The target is the Veg protein from Fructilactobacillus, or possibly one domain of it: MNLPDIKSWIKGHLGSDIKVTEQAGRKRTNEYEGVLSEVFPAVFIVDLESNEQPAQASFTYSKILTEDIEVTFINKD

The starting binder is a 119-residue nanobody, numbered sequentially along its chain: QVQLVESGGGLVQAGGSLRLSCAASGSISNIFMMGWYRQAPGKQRELVAAIFDDGEIDYADSVKGRFTISRDNAKNTVYLQMNSLKPGDTAVYYCNLKLESTHRMRAYWGQGTQVTVSS

This is the structural model for those sequences.
Amino acid sequence: MNLPDIKSWIKGHLGSDIKVTEQAGRKRTNEYEGVLSEVFPAVFIVDLESNEQPAQASFTYSKILTEDIEVTFINKD
Amino acid sequence: QVQLVESGGGLVQAGGSLRLSCAASGSISNIFMMGWYRQAPGKQRELVAAIFDDGEIDYADSVKGRFTISRDNAKNTVYLQMNSLKPGDTAVYYCNLKLESTHRMRAYWGQGTQVTVSS
């Protein structure tokens, strides 16, 4: 997929449950789960699951293109 | 702790102008985004304008060409210049600040300021 296709794909899932797996080097990954809450021209925003304090994370679409992150949309039914 | 102080709302006739201000104070570091959202009665809150740490700006289609967001980095203050106001712009306008830290971002909201545009 090219960058415009990635942006369109992400925008089409606005409001969906999302998992983002980020490469952290040396075979380590970070996982983020939550809701795709906002889509901006360069980044998208995930509202992270939180027990007491709401938190957000931002990711650039280019990191999907370079495979630094992997995005999975979670279908709950 | 972060405090957001909004000002500049009010009543204005259609075609008029208002300028909103939002000053952020407290433990401010690593600003990712400052922006304005609005919520009209019976509607969901919607983005109006955002300005990012790299200077990129995003506007809702409904306000492009009429509203201008700007930032004074020395004062941690964001402005919304609203021109050619229409009755459909009537809403409570909220300032939003997103601060970045390692693997997390925190959002802060102002109290809201009422903008009413009469015909």
């Amino acid at each position: 997929m090219n960058l415009p296709d990635i942006k369109s794909w992400i925008k089409g899932h606005l409001g969906s449950d999302i998992k983002v797996t980020e490469q952290a080097g040396r075979k380590r990954t970070n996982e983020y789960e939550g809701v795709l809450s906002e889509v901006f021209p360069a980044v998208f925003i995930v509202d992270l699951e939180s027990n007491e304090q709401p938190a957000q994370a931002s990711f650039t679409y280019s990191k999907i293109l370079t495979e630094d992150i992997e995005v999975t949309f979670i279908n709950k039914d | 702790q972060v405090q957001l102080v909004e000002s500049g709302g009010g009543l204005v006739q259609a075609g008029g102008s208002l300028r909103l201000s939002c000053a952020a104070s407290g433990s401010i570091s690593n600003i990712f985004m400052m922006g304005w959202y609005r919520q009209a009665p019976g509607k969901q809150r919607e983005l109006v304008a955002a300005i990012f740490d790299d200077g990129e700006i995003d506007y809702a289609d409904s306000v492009k060409g009429r509203f201008t967001i700007s930032r004074d980095n020395a004062k941690n203050t964001v402005y919304l210049q609203m021109n050619s106001l229409k009755p459909g712009d009537t809403a409570v306008y909220y300032c939003n600040l997103k601060l970045e830290s390692t693997h997390r971002m925190r959002a802060y909201w102002g109290q809201g300021t009422q903008v009413t545009v009469s015909s």

The site spans target strands and adjoining loops. The binder's Met33, Leu47, Phe52 and Asp58 gather around target Phe40, while its Tyr37 and Lys98 engage target Glu38. Its CDR3 loop runs alongside target Gln53 to Gln56, and its Phe32 rests on target Ser58.

All structures here are computed models, and every binding outcome is a prediction drawn from them, not a measurement. Each trial is compared with the parent sequence, the best design up to that point.

The first trial evaluates F52H with E56Q, both in CDR2. This binder is predicted to bind more weakly than the parent sequence. The parent's Phe52 packs against target Phe40, whereas its Glu56 only grazes target Ala42. The variant cannot be placed reliably, but polar histidine may be a poorer partner for that hydrophobic ring.

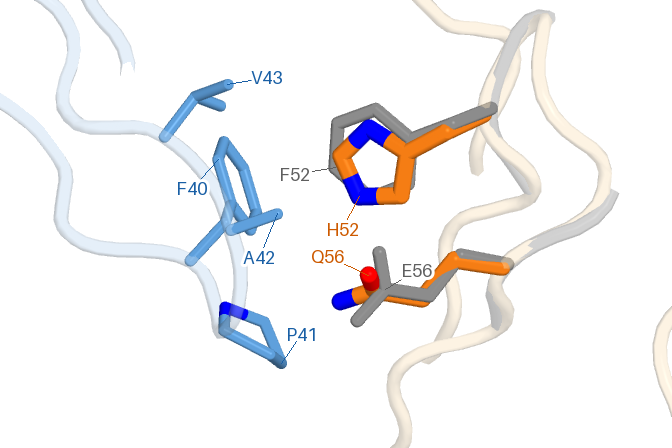
F52H and E56Q near target Phe40 and Ala42, overlaid on the parent's pose, with old side chains gray, new ones orange and target residues blue. The close-ups each come from a single predicted structure, whose polar contacts are dashed; the text follows the consensus of the predictions, so the two can differ.

When F52W and R104K are introduced into the parent sequence, predicted binding is weakened. Tryptophan adds bulk beside target Phe40, and lysine replaces a CDR3 arginine that lies against target Ala55. No dependable model emerges, so crowding at binder position 52 is only a possibility.

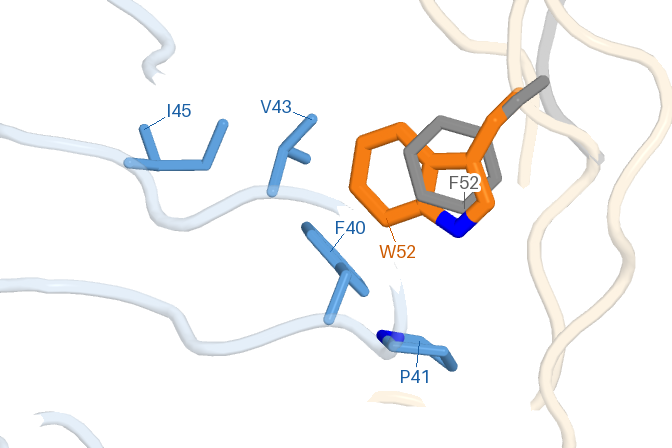
F52W near target Phe40 and Val43, overlaid on the parent's pose.

Predicted binding after F52Y and R106W deteriorates. The first adds a hydroxyl to the ring facing target Phe40, and the second removes an arginine that hydrogen-bonds to target Gln53. The variant's position is again uncertain, and either substitution could be responsible.

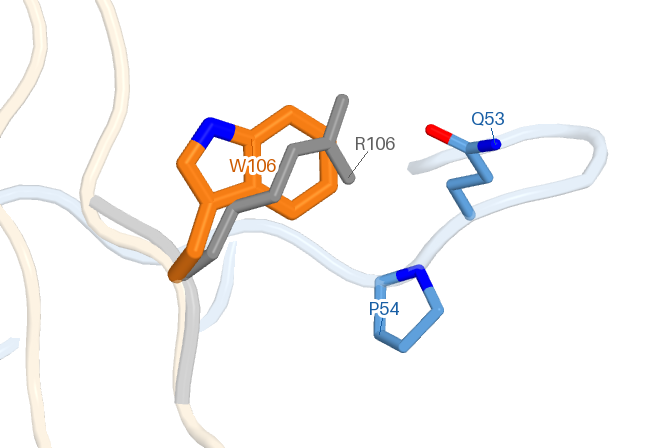
R106W beside target Gln53 and Pro54, overlaid on the parent's pose.

With D58N and R106K in place, binding is expected to be weaker than for the parent sequence. The binder's Asp58 lies against target Phe40 and Pro41, and its Arg106 reaches target Gln53. Both substitutions are conservative, and without a trustworthy model the contacts leave the loss unexplained.

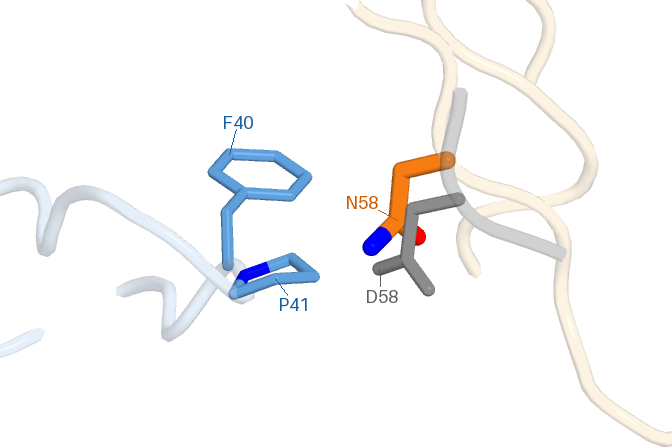
D58N beside target Phe40 and Pro41.

The next trial is A107V: a better binder, by prediction. Alanine at this CDR3 position hardly reaches target Gln56, but valine packs against it. The added nonpolar surface probably improves the fit, even though binder Met105 loses touch with target Ile45. A107V is carried forward.

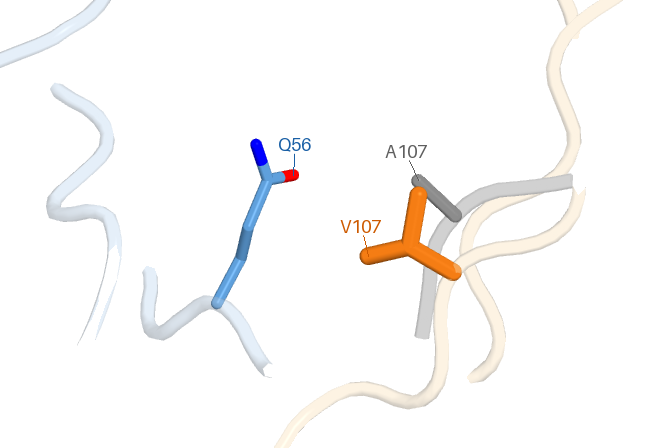
A107V beside target Gln56.

F32Y and K98L are evaluated together. This binder is predicted to bind far more weakly than the parent sequence and has no well-defined placement. The parent's Lys98 forms a salt bridge with target Glu38 and a hydrogen bond to target Gln56, and a leucine side chain can do neither. That is a plausible cause, although the hydroxyl added to binder Phe32, near target Val43 and Ser58, may contribute.

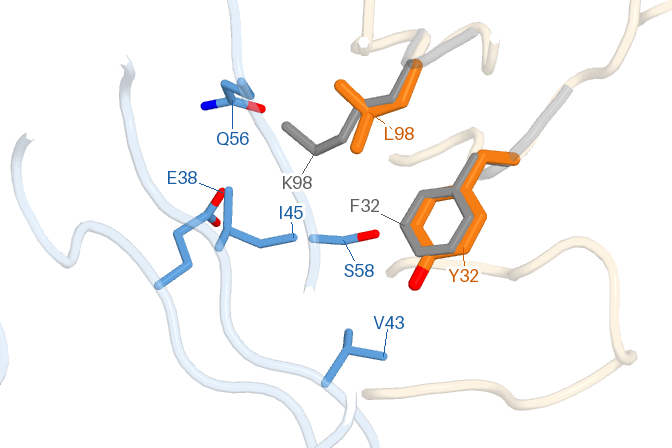
F32Y and K98L near target Glu38, Val43, Gln56 and Ser58, overlaid on the parent's pose.

When M105L and V107P are introduced, modeled binding is improved. Binder Leu105 keeps methionine's backbone hydrogen bond and packing with target Gln56, though not its contacts with target Ala57 and Ser58. Binder Pro107 still covers target Gln56 and now reaches Pro54 too. That extra contact or a stiffer loop may help, but neither substitution can be credited alone. Both enter the parent sequence.

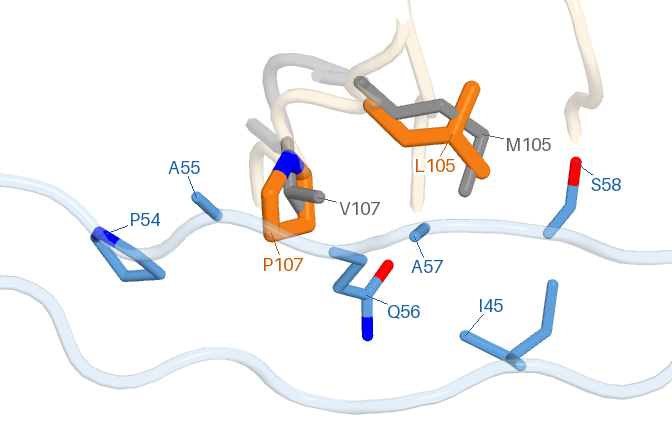
M105L and V107P along target Pro54 to Ser58.

Predicted binding after R104L, R106Y and P107V improves. At binder position 104, arginine's contact with target Leu48 gives way to leucine packing on target Tyr32 and Pro54. Binder Tyr106 trades arginine's hydrogen bond to target Gln53 for packing against Gln53 and Pro54. The restored Val107 lies on target Ala55 and Gln56, and its backbone, which has the NH that proline lacks, hydrogen-bonds to target Gln53. Binder His103 also engages target Tyr32. This patch seems to suit hydrophobic side chains, and all three substitutions are kept.

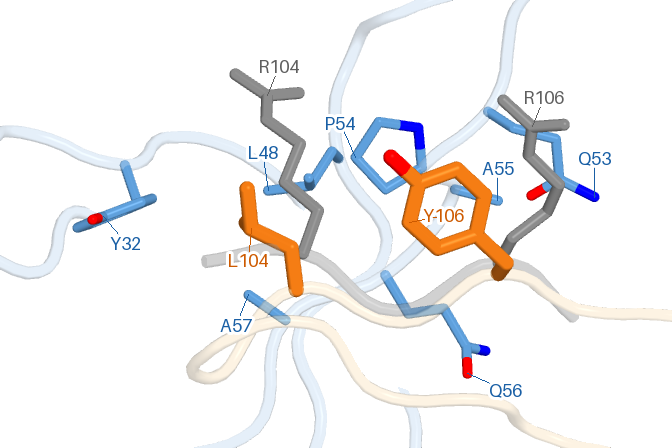
R104L and R106Y near target Tyr32, Leu48, Gln53 and Pro54.

With K98R, E100S and Y106R in place, predicted binding is far weaker than for the parent sequence. Binder Arg98 preserves lysine's bonds to target Glu38 and Gln56, and Ser100 gives up only a glancing contact with target Ser58. Binder Arg106, however, finds no lasting partner where tyrosine covered target Gln53 and Pro54, and Leu104 leaves target Tyr32. The lost packing is the likeliest cause.

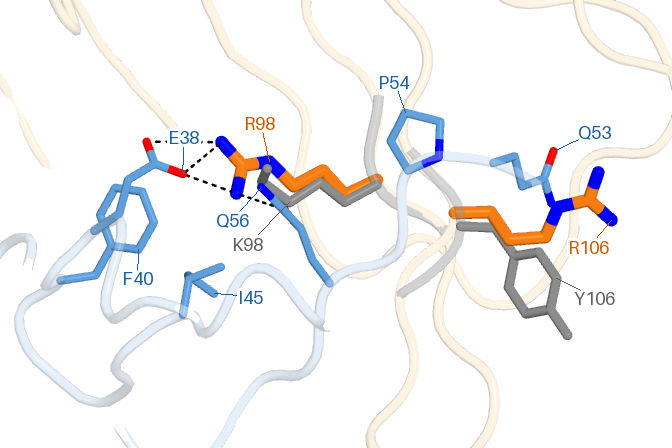
K98R and Y106R with target Glu38, Gln53, Pro54 and Gln56.

Next come D58I and E100Q: essentially no change in predicted binding. Binder Ile58 keeps aspartate's contact with target Pro41 but not with Phe40, while binder Gln100 gains a hydrogen bond to target Ser58. Binder His103 shifts its hydrogen bonding from target Tyr32 to Glu22 and the Ser58 backbone. These changes may cancel or simply matter little, and the parent sequence stays.

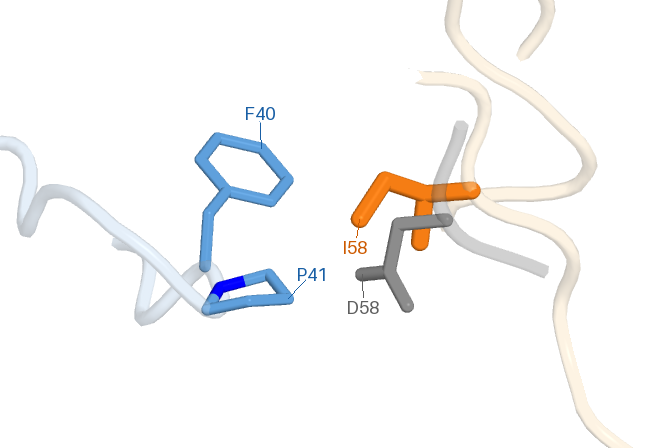
D58I beside target Phe40 and Pro41.

Another trial evaluates L104A with Y106E. This binder is expected to bind far more weakly than the parent sequence. Alanine loses leucine's packing on target Tyr32 and Pro54, merely brushing Leu48 and Gln56, and glutamate fails to replace tyrosine against target Gln53 and Pro54. Binder His103 also lets go of target Tyr32. Together, a small side chain and a charged one appear to strip CDR3 of much of its hydrophobic grip.

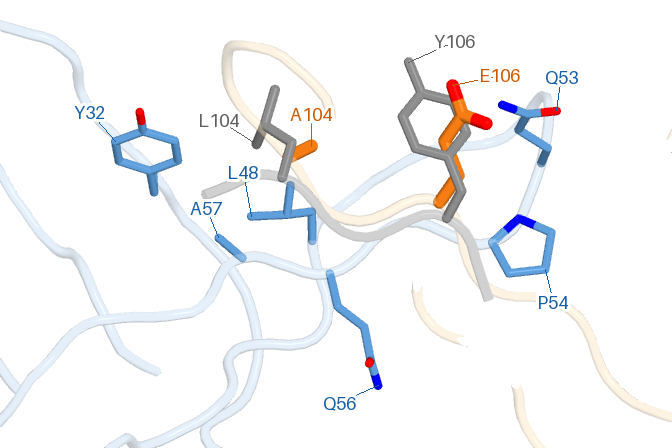
L104A and Y106E near target Tyr32, Gln53 and Pro54.

When K98R and Y106R are introduced with Glu100 left intact, predicted binding is greatly weakened, so the earlier drop does not require E100S. Binder Arg98 again holds target Glu38 and Gln56, while Arg106 makes no stable contact and Leu104 leaves both target Tyr32 and Pro54. The tyrosine may help to seat its neighbors, which could explain why restoring the original arginine appears so costly in this remodeled loop.

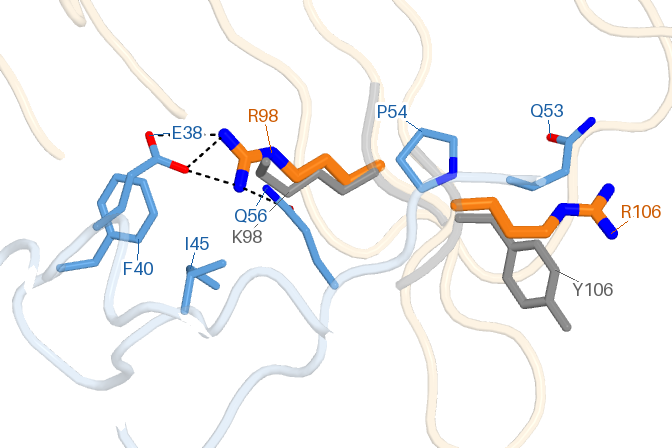
K98R near target Glu38 and Gln56, and Y106R near target Gln53 and Pro54.

Predicted binding after L105K alone deteriorates sharply, and the complex cannot be modeled with confidence. In the current parent, Leu105 nestles against target Ile45, Gln56, Ala57 and Ser58, with its backbone hydrogen-bonded to that of target Ala55 and Gln56. Lysine would bring a charge into this uncharged patch, probably paying to shed water and disturbing the backbone pairing.

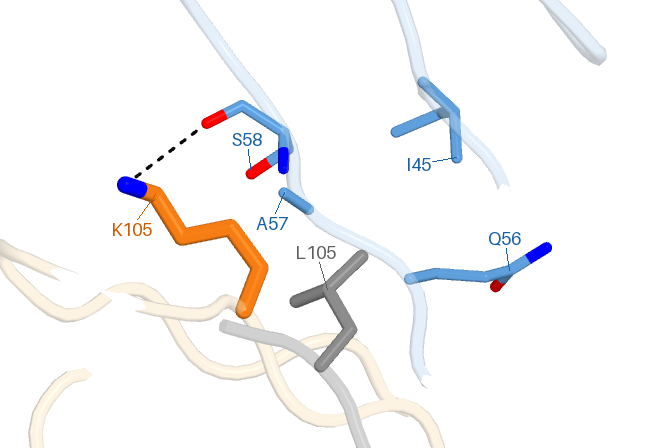
L105K among target Ile45, Gln56, Ala57 and Ser58.

With Y106F in place, modeled binding is about the same as for the parent sequence. Phenylalanine packs on target Gln53 and Pro54 just as tyrosine does, suggesting that the ring matters and the hydroxyl adds little. The parent keeps its tyrosine.

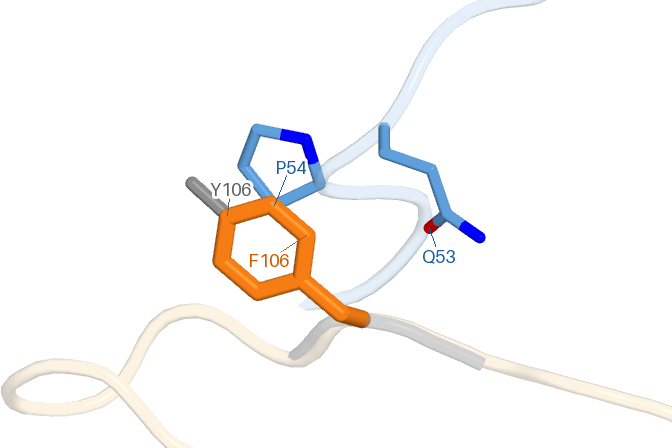
Y106F against target Gln53 and Pro54.

Then comes E100R: no appreciable change in predicted binding. Glutamate and arginine both just skim target Ser58, so binder position 100 seems too peripheral for even a charge reversal to matter. The substitution is not retained.

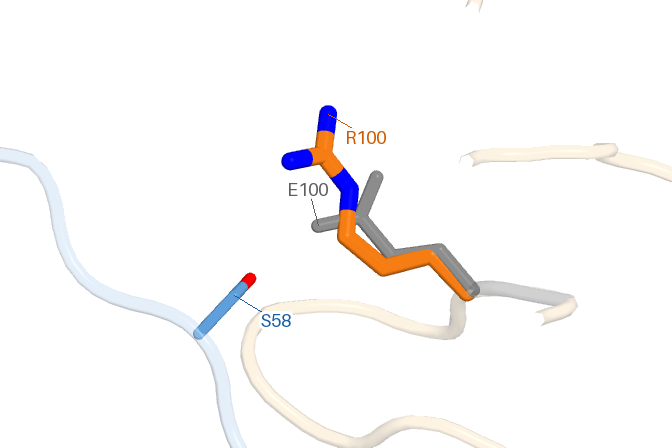
E100R beside target Ser58.

F32L is evaluated in CDR1. This binder is predicted to bind about as strongly as the parent sequence, which stays unchanged. Phenylalanine lies against target Val43, Ile45 and Ser58, whereas leucine only grazes Ser58. That packing may be dispensable, or offset by new hydrogen bonds from binder Glu100 and His103.

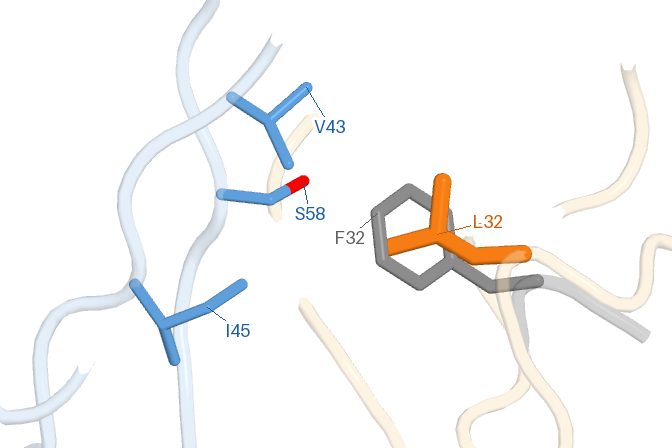
F32L near target Val43, Ile45 and Ser58.

When K98R and T102G are introduced, predicted binding is improved. Binder Arg98 maintains the salt bridge to target Glu38 and the hydrogen bond to Gln56, and neither threonine nor glycine at binder position 102 holds a contact. Binder His103 bonds to target Glu22 and the Ser58 backbone, but it does so in neutral and weaker variants too, so the contacts do not explain the gain. Glycine may let the loop turn more easily. Both substitutions are carried forward, and the result points to Y106R as the main liability in the earlier K98R variants.

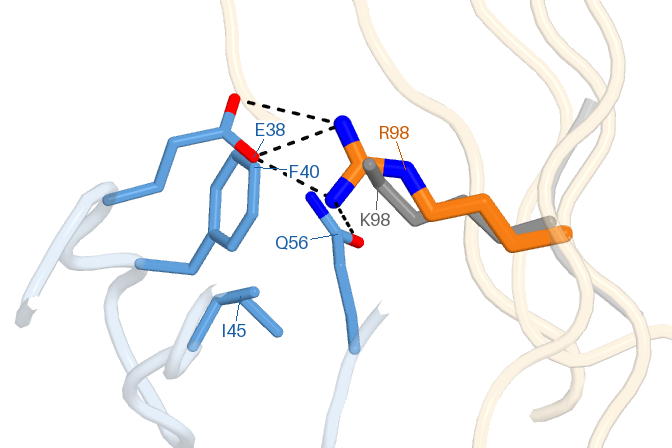
K98R with target Glu38, Phe40, Ile45 and Gln56.

Predicted binding after F52I, D58N and Y106F remains comparable, and the parent sequence stands. Binder Ile52 still packs on target Phe40, so an aromatic ring seems unnecessary there. Binder Asn58 retains only target Pro41, and binder Leu47 slips off target Phe40, while Phe106 preserves the packing on target Gln53 and Pro54.

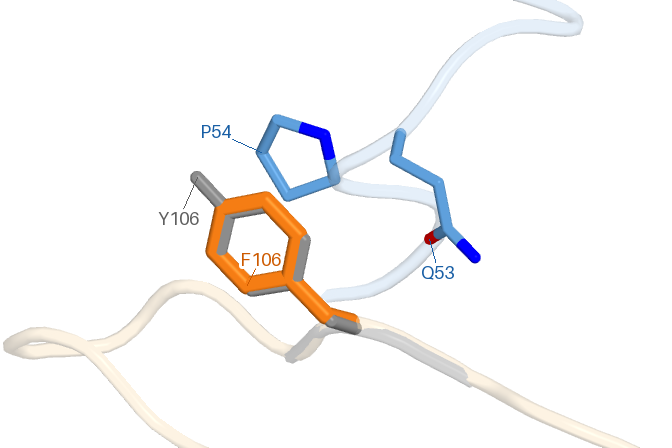
Y106F beside target Gln53 and Pro54.

With M33L, Y106S and V107P in place, predicted binding is weaker than for the parent sequence. Binder Leu33 takes over methionine's contact with target Phe40, but Ser106 loses target Gln53 and Pro54. Binder Pro107 forfeits valine's backbone hydrogen bond to target Gln53 and scarcely meets Gln56. Binder Leu104 also loses its packing, and Leu105 its backbone bond to target Ala55, suggesting that this stretch of CDR3 loosens as a unit.

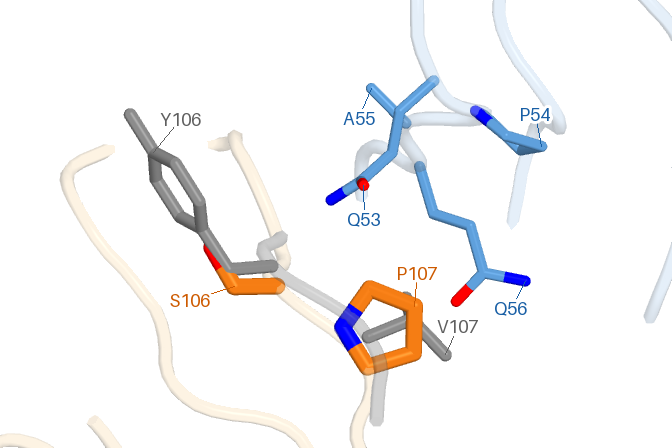
Y106S and V107P along target Gln53 to Gln56.

The best design overall carries K98R, T102G, R104L, M105L, R106Y and A107V. It has a confidently modeled interface and is predicted to bind far more strongly than the starting nanobody.

Its sequence is: QVQLVESGGGLVQAGGSLRLSCAASGSISNIFMMGWYRQAPGKQRELVAAIFDDGEIDYADSVKGRFTISRDNAKNTVYLQMNSLKPGDTAVYYCNLRLESGHLLYVYWGQGTQVTVSS

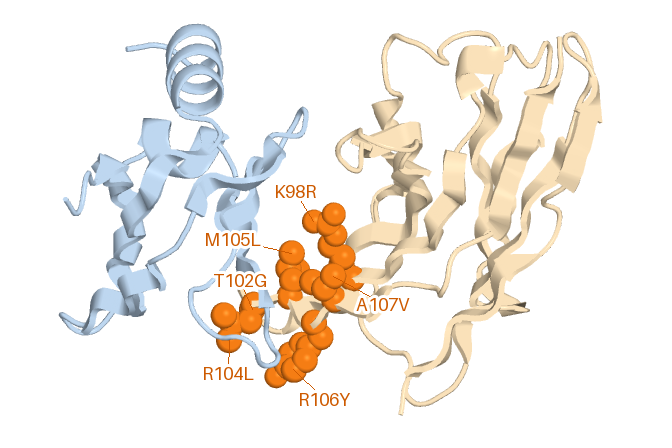
The final complex, with the target pale blue, the binder pale orange and side chains that differ from the start as orange spheres.

For this target, the predictions favor a CDR3 that pairs its backbone with the target's Ala55 to Ser58 strand and covers the nearby surface with hydrophobic side chains. On the binder, that means leucine at 104 against target Tyr32 and Pro54, leucine at 105 against the strand, tyrosine or phenylalanine at 106 over target Gln53 and Pro54, and valine at 107 against target Gln56. They also favor a positive side chain at binder position 98 for target Glu38, with the best design pairing arginine there with glycine at 102. Nonpolar residues at binder positions 33 and 52 suit target Phe40, while position 100 is tolerant and positions 32 and 58 allow some variation.

The clearest thing to avoid is lysine at binder position 105. On evidence from combined substitutions, the predictions also disfavor losing the charge at 98, shrinking 104, placing polar or bulkier rings at 52, and exchanging the aromatic ring at 106 for a charged or small side chain.